Binder variants against 8-oxo-dGTP diphosphatase

The target is 8-oxo-dGTP diphosphatase from Bacillota.

Target sequence: MKKIKVVCGVLVQDEKVLIAQRATGDSIGKFEFPGGKVEIGESNEEALIREFKEELDIDLISVIFLEKSVDHQAGKEIELYCFLCFADQKPEKCIVHSQLVWTTPEHIYDYDFFESDRGLVQKLMEVWPCMKKPMKSKF

Starting minibinder sequence: MSELSKRLLEFVNVLENSVKRVKAVKSKRGQAVLEPHFKVAINLTFYYIEKVEDPKDAEYFKRRALKAQKEFEAVVEEKAKQ

Modelled complex:
Amino acid sequence: MKKIKVVCGVLVQDEKVLIAQRATGDSIGKFEFPGGKVEIGESNEEALIREFKEELDIDLISVIFLEKSVDHQAGKEIELYCFLCFADQKPEKCIVHSQLVWTTPEHIYDYDFFESDRGLVQKLMEVWPCMKKPMKSKF
Amino acid sequence: MSELSKRLLEFVNVLENSVKRVKAVKSKRGQAVLEPHFKVAINLTFYYIEKVEDPKDAEYFKRRALKAQKEFEAVVEEKAKQ
Repeated sequence: MKKIKVVCGVLVQDEKVLIAQRATGDSIGKFEFPGGKVEIGESNEEALIREFKEELDIDLISVIFLEKSVDHQAGKEIELYCFLCFADQKPEKCIVHSQLVWTTPEHIYDYDFFESDRGLVQKLMEVWPCMKKPMKSKF
Repeated sequence: MSELSKRLLEFVNVLENSVKRVKAVKSKRGQAVLEPHFKVAINLTFYYIEKVEDPKDAEYFKRRALKAQKEFEAVVEEKAKQ
């Protein structure tokens, strides 16, 4: 059984997240979190760093694992790894996407976002309020 | 070990590694990104700790997380004096 590993990244800045509109292919116009397949010899983090540099010209500084899903299709195991992503750069130009949008998780589906990622968005919405809390100041 | 416990172990490892990273980082830009990263990581750690049913396990993870937070904050405070 072949395993296919896919990574995607939720770039978090200024209490918003980045979504990107596909510019080509059968799903032209759909919004997504940027990412792609993990190449031979890469870790998940290495793949995500590469994809963000290629697609957004962003040098990721740090990532936090958010959610993994595993699906079995046609003799293949598809592993999707999603990470919260942090960088000090803002993506300012469209390289492979037709539009870049900053939004909040509860408004992601105001855009034509991939339905297949609904479970991921639900997890993001679940943890979003706690992500925004100040750090605990007492021990 | 339960799936929740495995996930919490990974989170506390991230927190402890973040302390090492903030000690090692030379640039103000790199430090500025590590602080919101740590905030999100610690908050997610406590979010999952609240789901732990065994109080001994919850206390174990809480103590590791709070220790890492104290160390992280001390490094940030010390660097701010420079």

All structures here are computed models of the binder with its target, and the binding outcomes are predictions drawn from them, not measurements.

1. Q: Does Arg7→Lys render the binder less effective at binding the target? A: No; it is predicted to be equally effective. In the binder's first helix, Arg7 forms a salt bridge with target Glu67 while lying near the like charge of target Lys123. Lysine keeps the bridge and avoids that close approach, so either positive side chain seems to serve. The parent sequence, meaning the best design so far, remains the starting one.

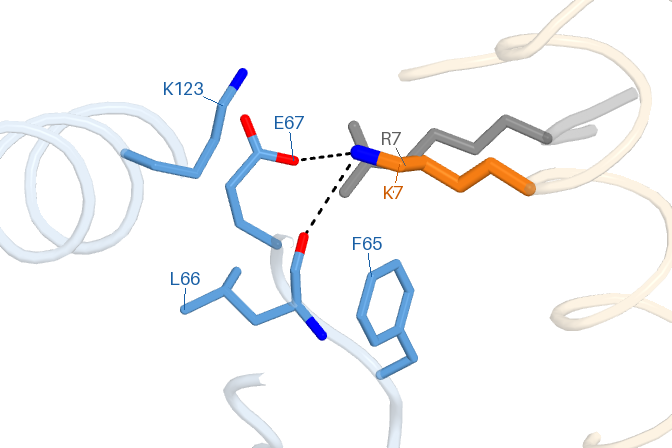
Arg7→Lys, with the old side chain in gray, the new one in orange, and target Phe65, Leu66, Glu67 and Lys123 in blue. Throughout, dashed lines are the polar contacts of just the one model drawn; some don't hold up in repeat predictions, and the text doesn't count them.

2. Q: Is the Arg29→Trp variant a stronger binder than the parent sequence? A: No, the two are predicted to be equivalent. Arg29, in the binder's second helix, rests against target Asp88, whereas tryptophan finds no lasting partner on the target. The arginine contact therefore appears to contribute little, and the change is not kept.

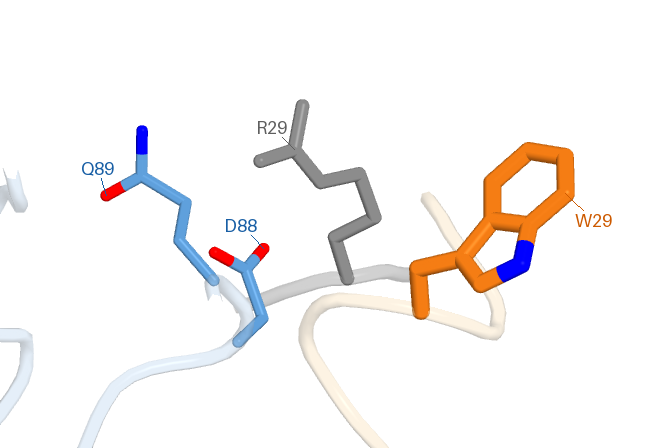
Arg29→Trp, shown with target Asp88 and Gln89.

3. Q: If Leu44→Val were made, would you call the result a stronger or weaker binder? A: Weaker, by prediction. Leu44 reaches from the binder's second helix to Val127 and Met131 on a target helix. Valine is also hydrophobic, but it is shorter and only grazes target Cys130 and Met131. It probably leaves this nonpolar patch underfilled, and Leu44 stays.

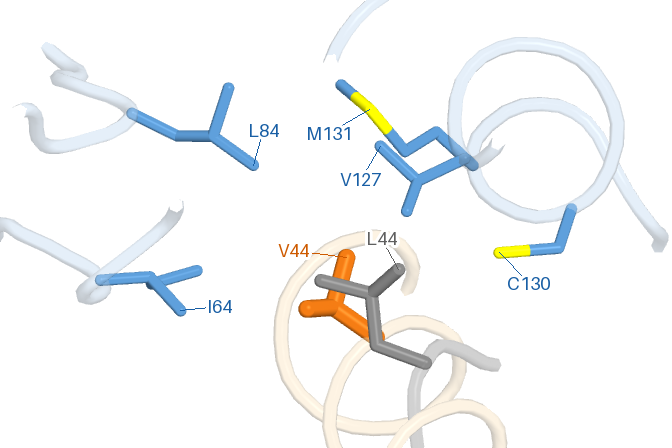
Leu44→Val, shown with target Ile64, Leu84, Val127, Cys130 and Met131.

4. Q: Does Phe38→Met weaken or strengthen binding to the target? A: It weakens predicted binding. The ring of Phe38, in the binder's second helix, lies against target Met135, and the more flexible methionine holds no steady contact. Elsewhere, binder Phe11 meets target Phe65, binder Phe72 meets target Met135, and binder Glu50 forms a salt bridge with target Lys136. These gains apparently fail to make up for the ring, so Phe38 stays.

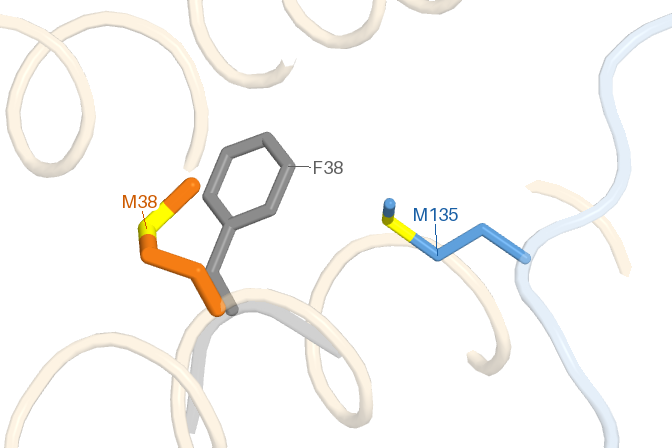
Phe38→Met, shown with target Met135.

5. Q: What is your verdict on Asn43→Tyr: a help, a hindrance, or neither for binding the target? A: A predicted hindrance. Asn43, in the binder's second helix, hydrogen-bonds to the target backbone at Cys130 and Lys133. Tyrosine leans on target Val127 and Cys130 but makes no such bonds. Other contacts shift too: binder Arg7 loses its bridge to target Glu67, and binder Ile42 leaves target Met135. A small amide probably fits this stretch of backbone better than a bulky ring, and Asn43 is retained.

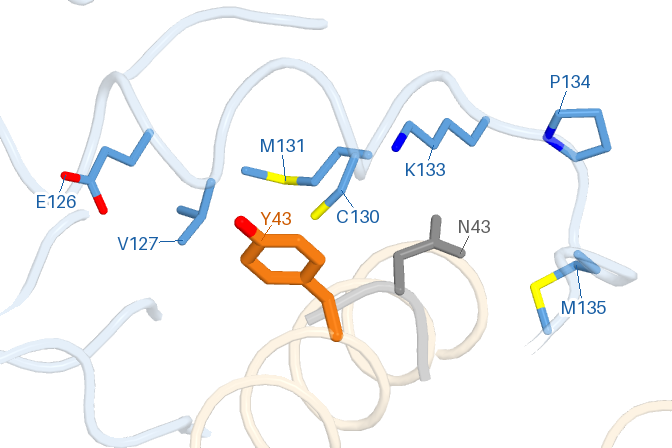
Asn43→Tyr, shown with target Val127, Cys130, Lys133 and Met135.

6. Q: Do Ile42→Phe and Glu73→Leu together render the binder less effective at binding the target? A: No, it is predicted to be more effective. Position 42, in the binder's second helix, sits against target Met135 before and after, while position 73, in the third helix, only brushes that methionine in either form. A broader ring and the removal of a charge may give it more hydrophobic surroundings, but the contacts do not settle the cause, and neither change can be credited alone. Both enter the parent sequence.

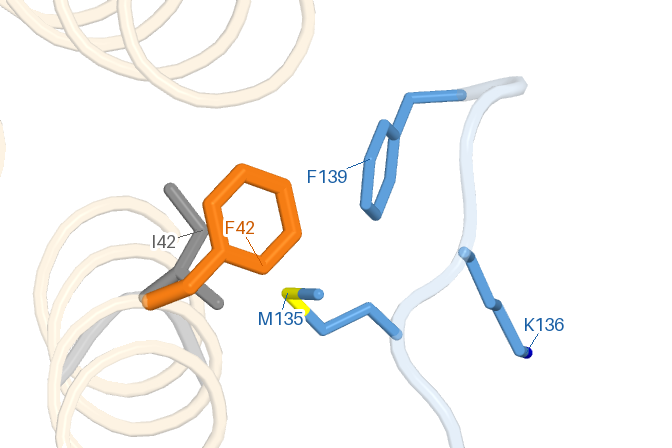
Ile42→Phe, shown with target Met135, Lys136 and Phe139.

7. Q: Is the Gln69→Lys variant a stronger binder than the parent sequence? A: No, its computed binding is equivalent. Gln69, in the binder's third helix, hydrogen-bonds to the backbone of target Lys136. Lysine preserves that bond, and both it and binder Leu73 settle against target Met135. The added contact brings no evident benefit, so Gln69 stays.

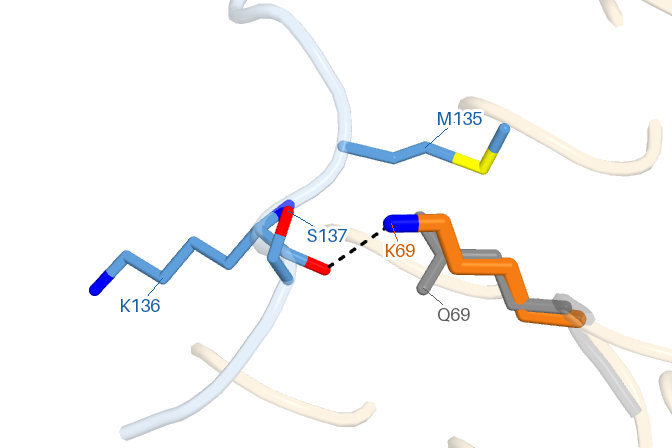
Gln69→Lys, shown with target Met135, Lys136 and Ser137.

8. Q: If Phe11→Leu were made, would you call the result a stronger or weaker binder? A: Stronger, as modelled. Phe11, in the binder's first helix, presses on Ile64 in a target strand, and the smaller leucine only skims it. The contacts do not explain the gain, though leucine may fit more easily between the binder's helices and the target. Leu11 is carried forward.

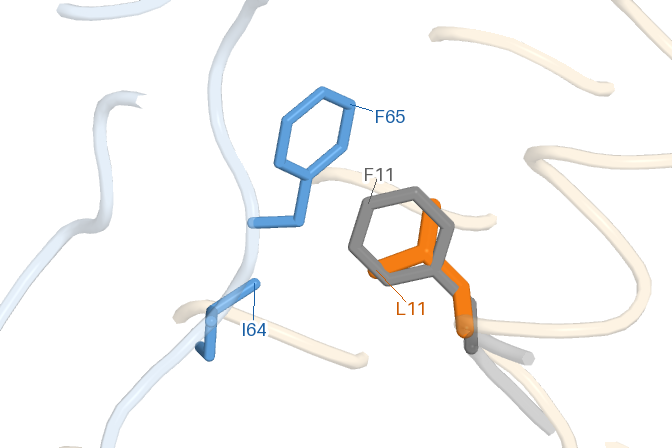
Phe11→Leu, shown with target Ile64 and Phe65.

9. Q: Do Arg7→Asn and His37→Lys together weaken or strengthen binding to the target? A: They are predicted to weaken it. In this parent sequence, Arg7 lies along target Phe65, hydrogen-bonds to the backbone of target Leu66 and pairs with target Glu67. The short, neutral asparagine retains only a faint touch on Phe65. In the binder's second helix, Lys37 meets target Ser62, Ile64 and Phe86 just as histidine does. The losses at position 7 are the more visible explanation, but the two effects are not separated. Neither change is kept.

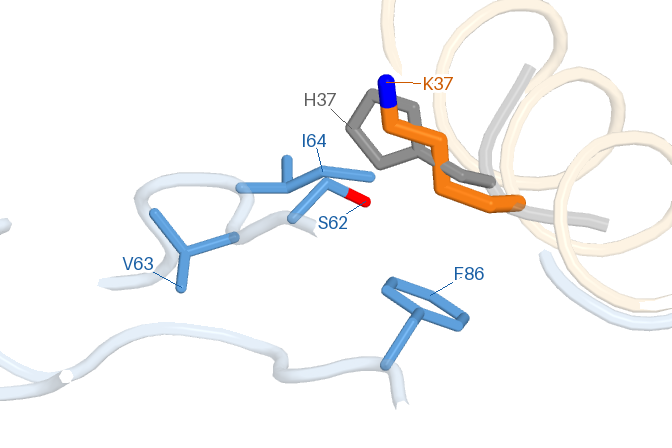
His37→Lys, shown with target Ser62, Val63, Ile64 and Phe86.

10. Q: Could you give your verdict on Leu44→Phe: a help, a hindrance, or neither? A: A hindrance to predicted binding. Phenylalanine keeps leucine's contacts with target Val127 and Met131 and also reaches target Ile64, Leu66, Leu84 and Cys130. Binder Arg29 gains a backbone hydrogen bond at target Asp88, while binder Tyr47 comes away from target Cys130. The ring's many neighbors may signal crowding. Since the smaller valine also fares worse, the site seems sized for leucine, which stays.

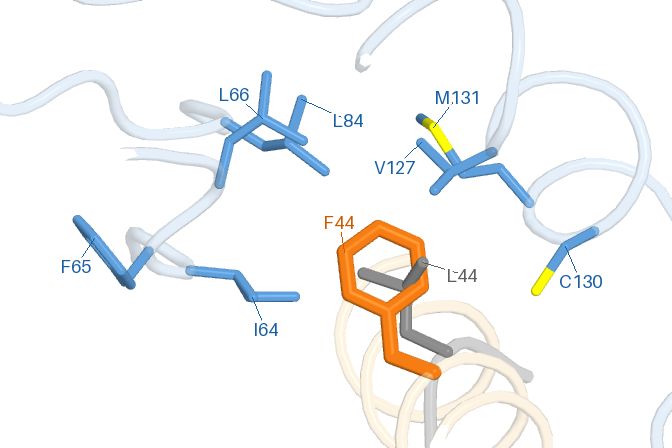
Leu44→Phe, shown with target Ile64, Leu66, Leu84, Val127, Cys130 and Met131.

11. Q: Does Gly30→Ile render the binder less effective at binding the target? A: No, it is expected to be more effective. Gly30, in the binder's second helix, has no side chain and no stable contact with the target. Isoleucine reaches Ile61 on a target strand, and binder His37 gains a hydrogen bond to the backbone of target Val63. The new hydrophobic contact is a likely contributor, and replacing a flexible glycine may also steady the helix. Ile30 joins the parent sequence.

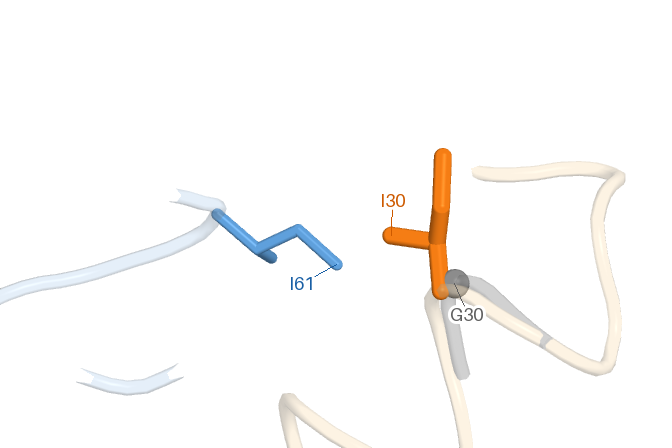
Gly30→Ile, shown with target Ile61.

12. Q: Is the variant with Arg7→Lys and Lys51→Glu a stronger binder than the parent sequence? A: No, it is modelled as equivalent. Binder Lys7 keeps the salt bridge to target Glu67, gives up the contacts with target Phe65 and Leu66, and now sits near positive target Lys123. In the binder's second helix, Lys51 scarcely reaches target Glu126, and glutamate puts a like charge beside it. These seemingly unfavorable pairings are tolerated, perhaps because water screens them. Neither change is carried forward.

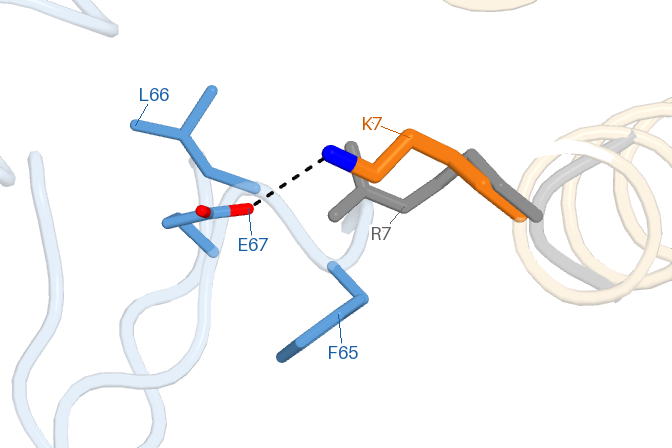
Arg7→Lys, shown with target Phe65, Leu66 and Glu67.

13. Q: If Pro36→Leu were made, would you call the result a stronger or weaker binder? A: Neither; predicted binding is comparable to before. Pro36, in the binder's second helix, makes glancing contact with target Phe86, and leucine rests on it more fully. Binder Arg29 and Lys39 gain hydrogen bonds to the target backbone, while binder Tyr47 loses touch with target Cys130. Although leucine generally suits a helix better than proline, no net advantage emerges, and Pro36 stays.

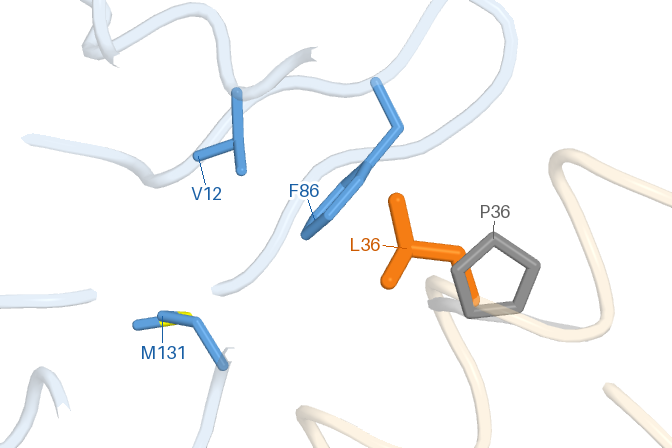
Pro36→Leu, shown with target Val12, Phe86 and Met131.

14. Q: Does Val33→Leu weaken or strengthen binding to the target? A: It weakens computed binding. Val33, in the binder's second helix, nestles among target Ile61, Phe86, Ala87 and Asp88. Leucine loses the Phe86 contact, and the hydrogen bond from binder His37 moves from the backbone of target Val63 to target Ser62. The longer side chain probably disturbs a close fit, so Val33 is retained.

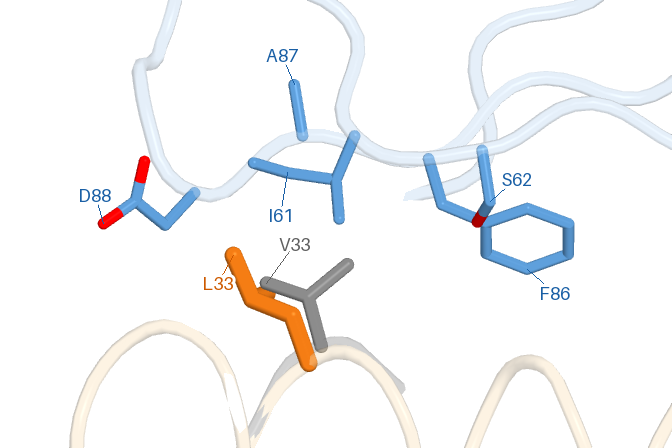
Val33→Leu, shown with target Ile61, Ser62, Phe86, Ala87 and Asp88.

15. Q: What is your verdict on Val40→Ile: a help, a hindrance, or neither for binding? A: Neither, really, according to the prediction. From the binder's second helix, both side chains contact target Ile64, Phe86 and Met131. This hydrophobic patch seems to accept the extra carbon without rewarding it, and Val40 stays.

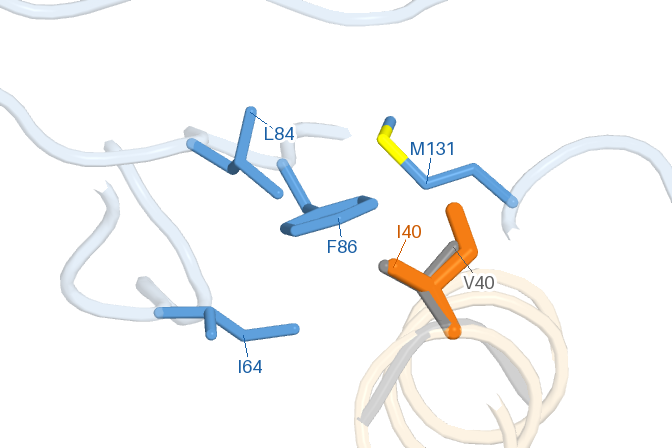
Val40→Ile, shown with target Ile64, Leu84, Phe86 and Met131.

16. Q: Does Arg29→Lys render the binder less effective at binding the target? A: No; it is computed to be equally effective. In this parent sequence, Arg29 lies against target Asp88 and forms a salt bridge with it, while lysine hardly reaches it. As with tryptophan, giving up this contact with a target loop appears to cost little. The parent sequence is unchanged.

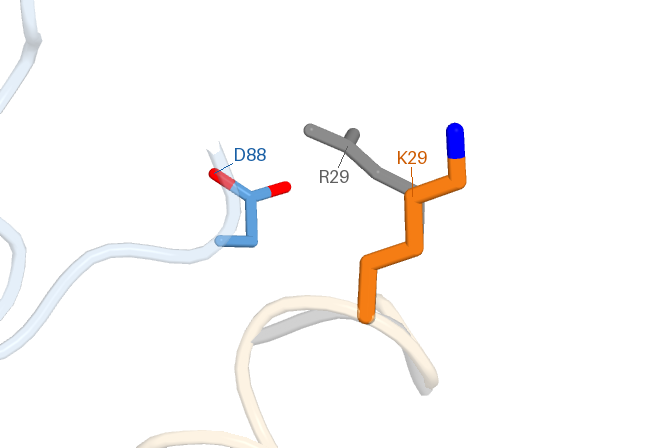
Arg29→Lys, shown with target Asp88.

17. Q: Is the Asn43→Asp variant a stronger binder than the parent sequence? A: No, it is predicted to be far weaker. Aspartate still touches target Cys130, but the hydrogen bonds to the target backbone at Cys130 and Lys133 vanish. Binder Phe42 also parts from target Met135 and Phe139, and binder Ala41 from target Ile64, although binder Lys39 picks up contacts with target Lys133 and Pro134. Aspartate has nearly the shape of asparagine but carries a negative charge and no side-chain hydrogen-bond donor, so it probably repels the backbone carbonyls. Together with the tyrosine result, this points to a need for a compact donor. Asn43 stays.

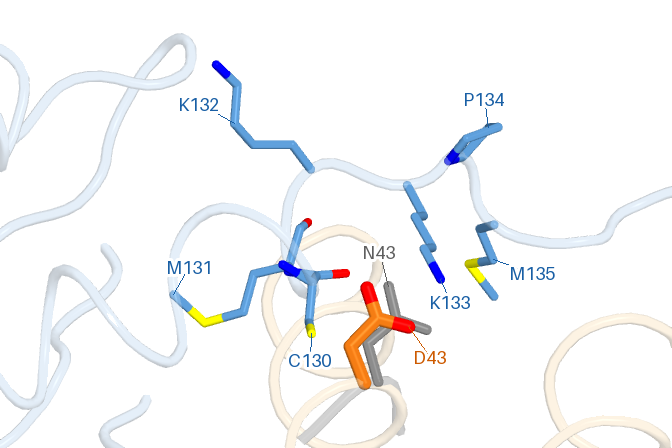
Asn43→Asp, shown with target Cys130, Lys133, Pro134 and Met135.

18. Q: If His37→Tyr were made, would you call the result a stronger or weaker binder? A: Neither; the modelled binding is comparable. Tyrosine covers target Ser62, Ile64 and Phe86 as histidine does, and touches target Val63 without the backbone hydrogen bond. Binder Ala41 also slips off target Ile64. The bond seems dispensable when a larger ring covers this surface, and His37 is retained.

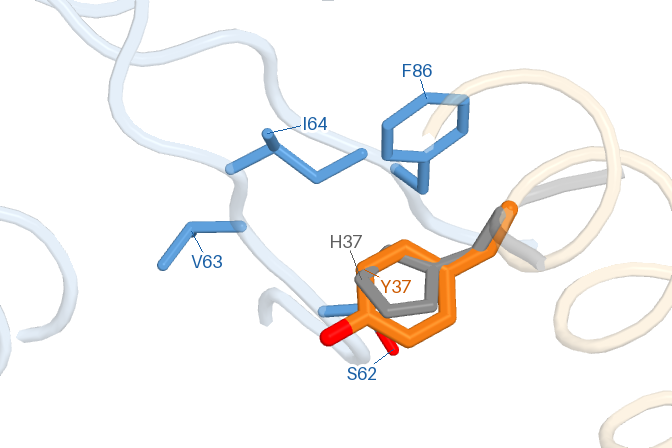
His37→Tyr, shown with target Ser62, Val63, Ile64 and Phe86.

19. Q: Does Phe46→Tyr weaken or strengthen binding to the target? A: Neither; predicted binding is steady. Phe46, in the binder's second helix, meets Phe139 at the end of the target chain. Tyrosine keeps that contact and adds target Lys136, while binder Ile49, Lys62 and Ala65 also gather around target Phe139. This tail may be too mobile for extra contacts to matter much. Phe46 stays.

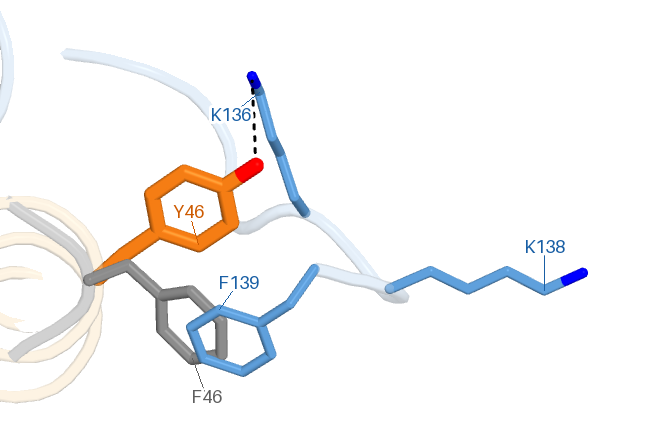
Phe46→Tyr, shown with target Lys136, Lys138 and Phe139.

The best design overall is variant 11, which carries Phe11→Leu, Gly30→Ile, Ile42→Phe and Glu73→Leu. It is predicted to bind far better than the starting design, and its interface is modelled with confidence.

Final sequence: MSELSKRLLELVNVLENSVKRVKAVKSKRIQAVLEPHFKVAFNLTFYYIEKVEDPKDAEYFKRRALKAQKEFLAVVEEKAKQ

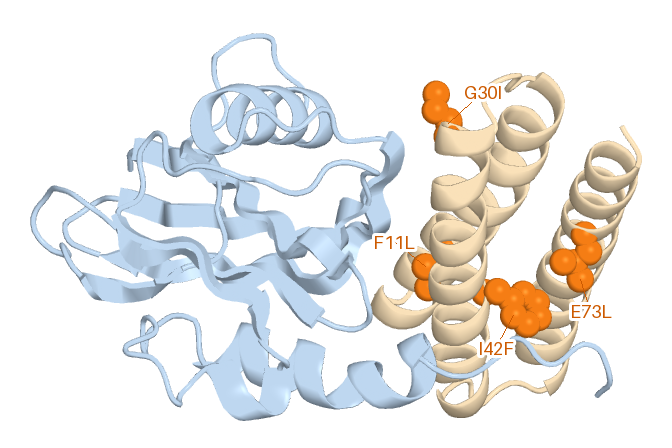
The whole final complex, with the target in pale blue, the binder in pale orange, and side chains that differ from the start as orange spheres.

The predictions favor a binder whose second helix carries most of the interface, with hydrophobic side chains matched to the available space. Binder Ile30 covers target Ile61, compact Val33 fits beside target Phe86 and the adjoining loop, and valine or isoleucine at position 40 meets target Ile64, Phe86 and Met131. Leucine suits position 44, against target Val127 and Met131, and histidine or tyrosine serves at 37. Around target Met135, the predictions favor binder Phe38, along with Phe42 and Leu73 as a pair. In the first helix, leucine is preferred to phenylalanine at 11.

Among polar contacts, the strongest predicted preference is for binder Asn43, bonded to the target backbone at Cys130 and Lys133. A positive side chain at binder position 7, facing target Glu67, also appears useful, though it is removed only alongside another change. Binder positions 29, 36, 46 and 69 tolerate the replacements tried. The predictions argue against aspartate or tyrosine at 43, valine or phenylalanine at 44, leucine at 33 and methionine at 38. They also caution against judging a change by its added contacts alone, since a side chain that touches more of the target does not necessarily fit it better.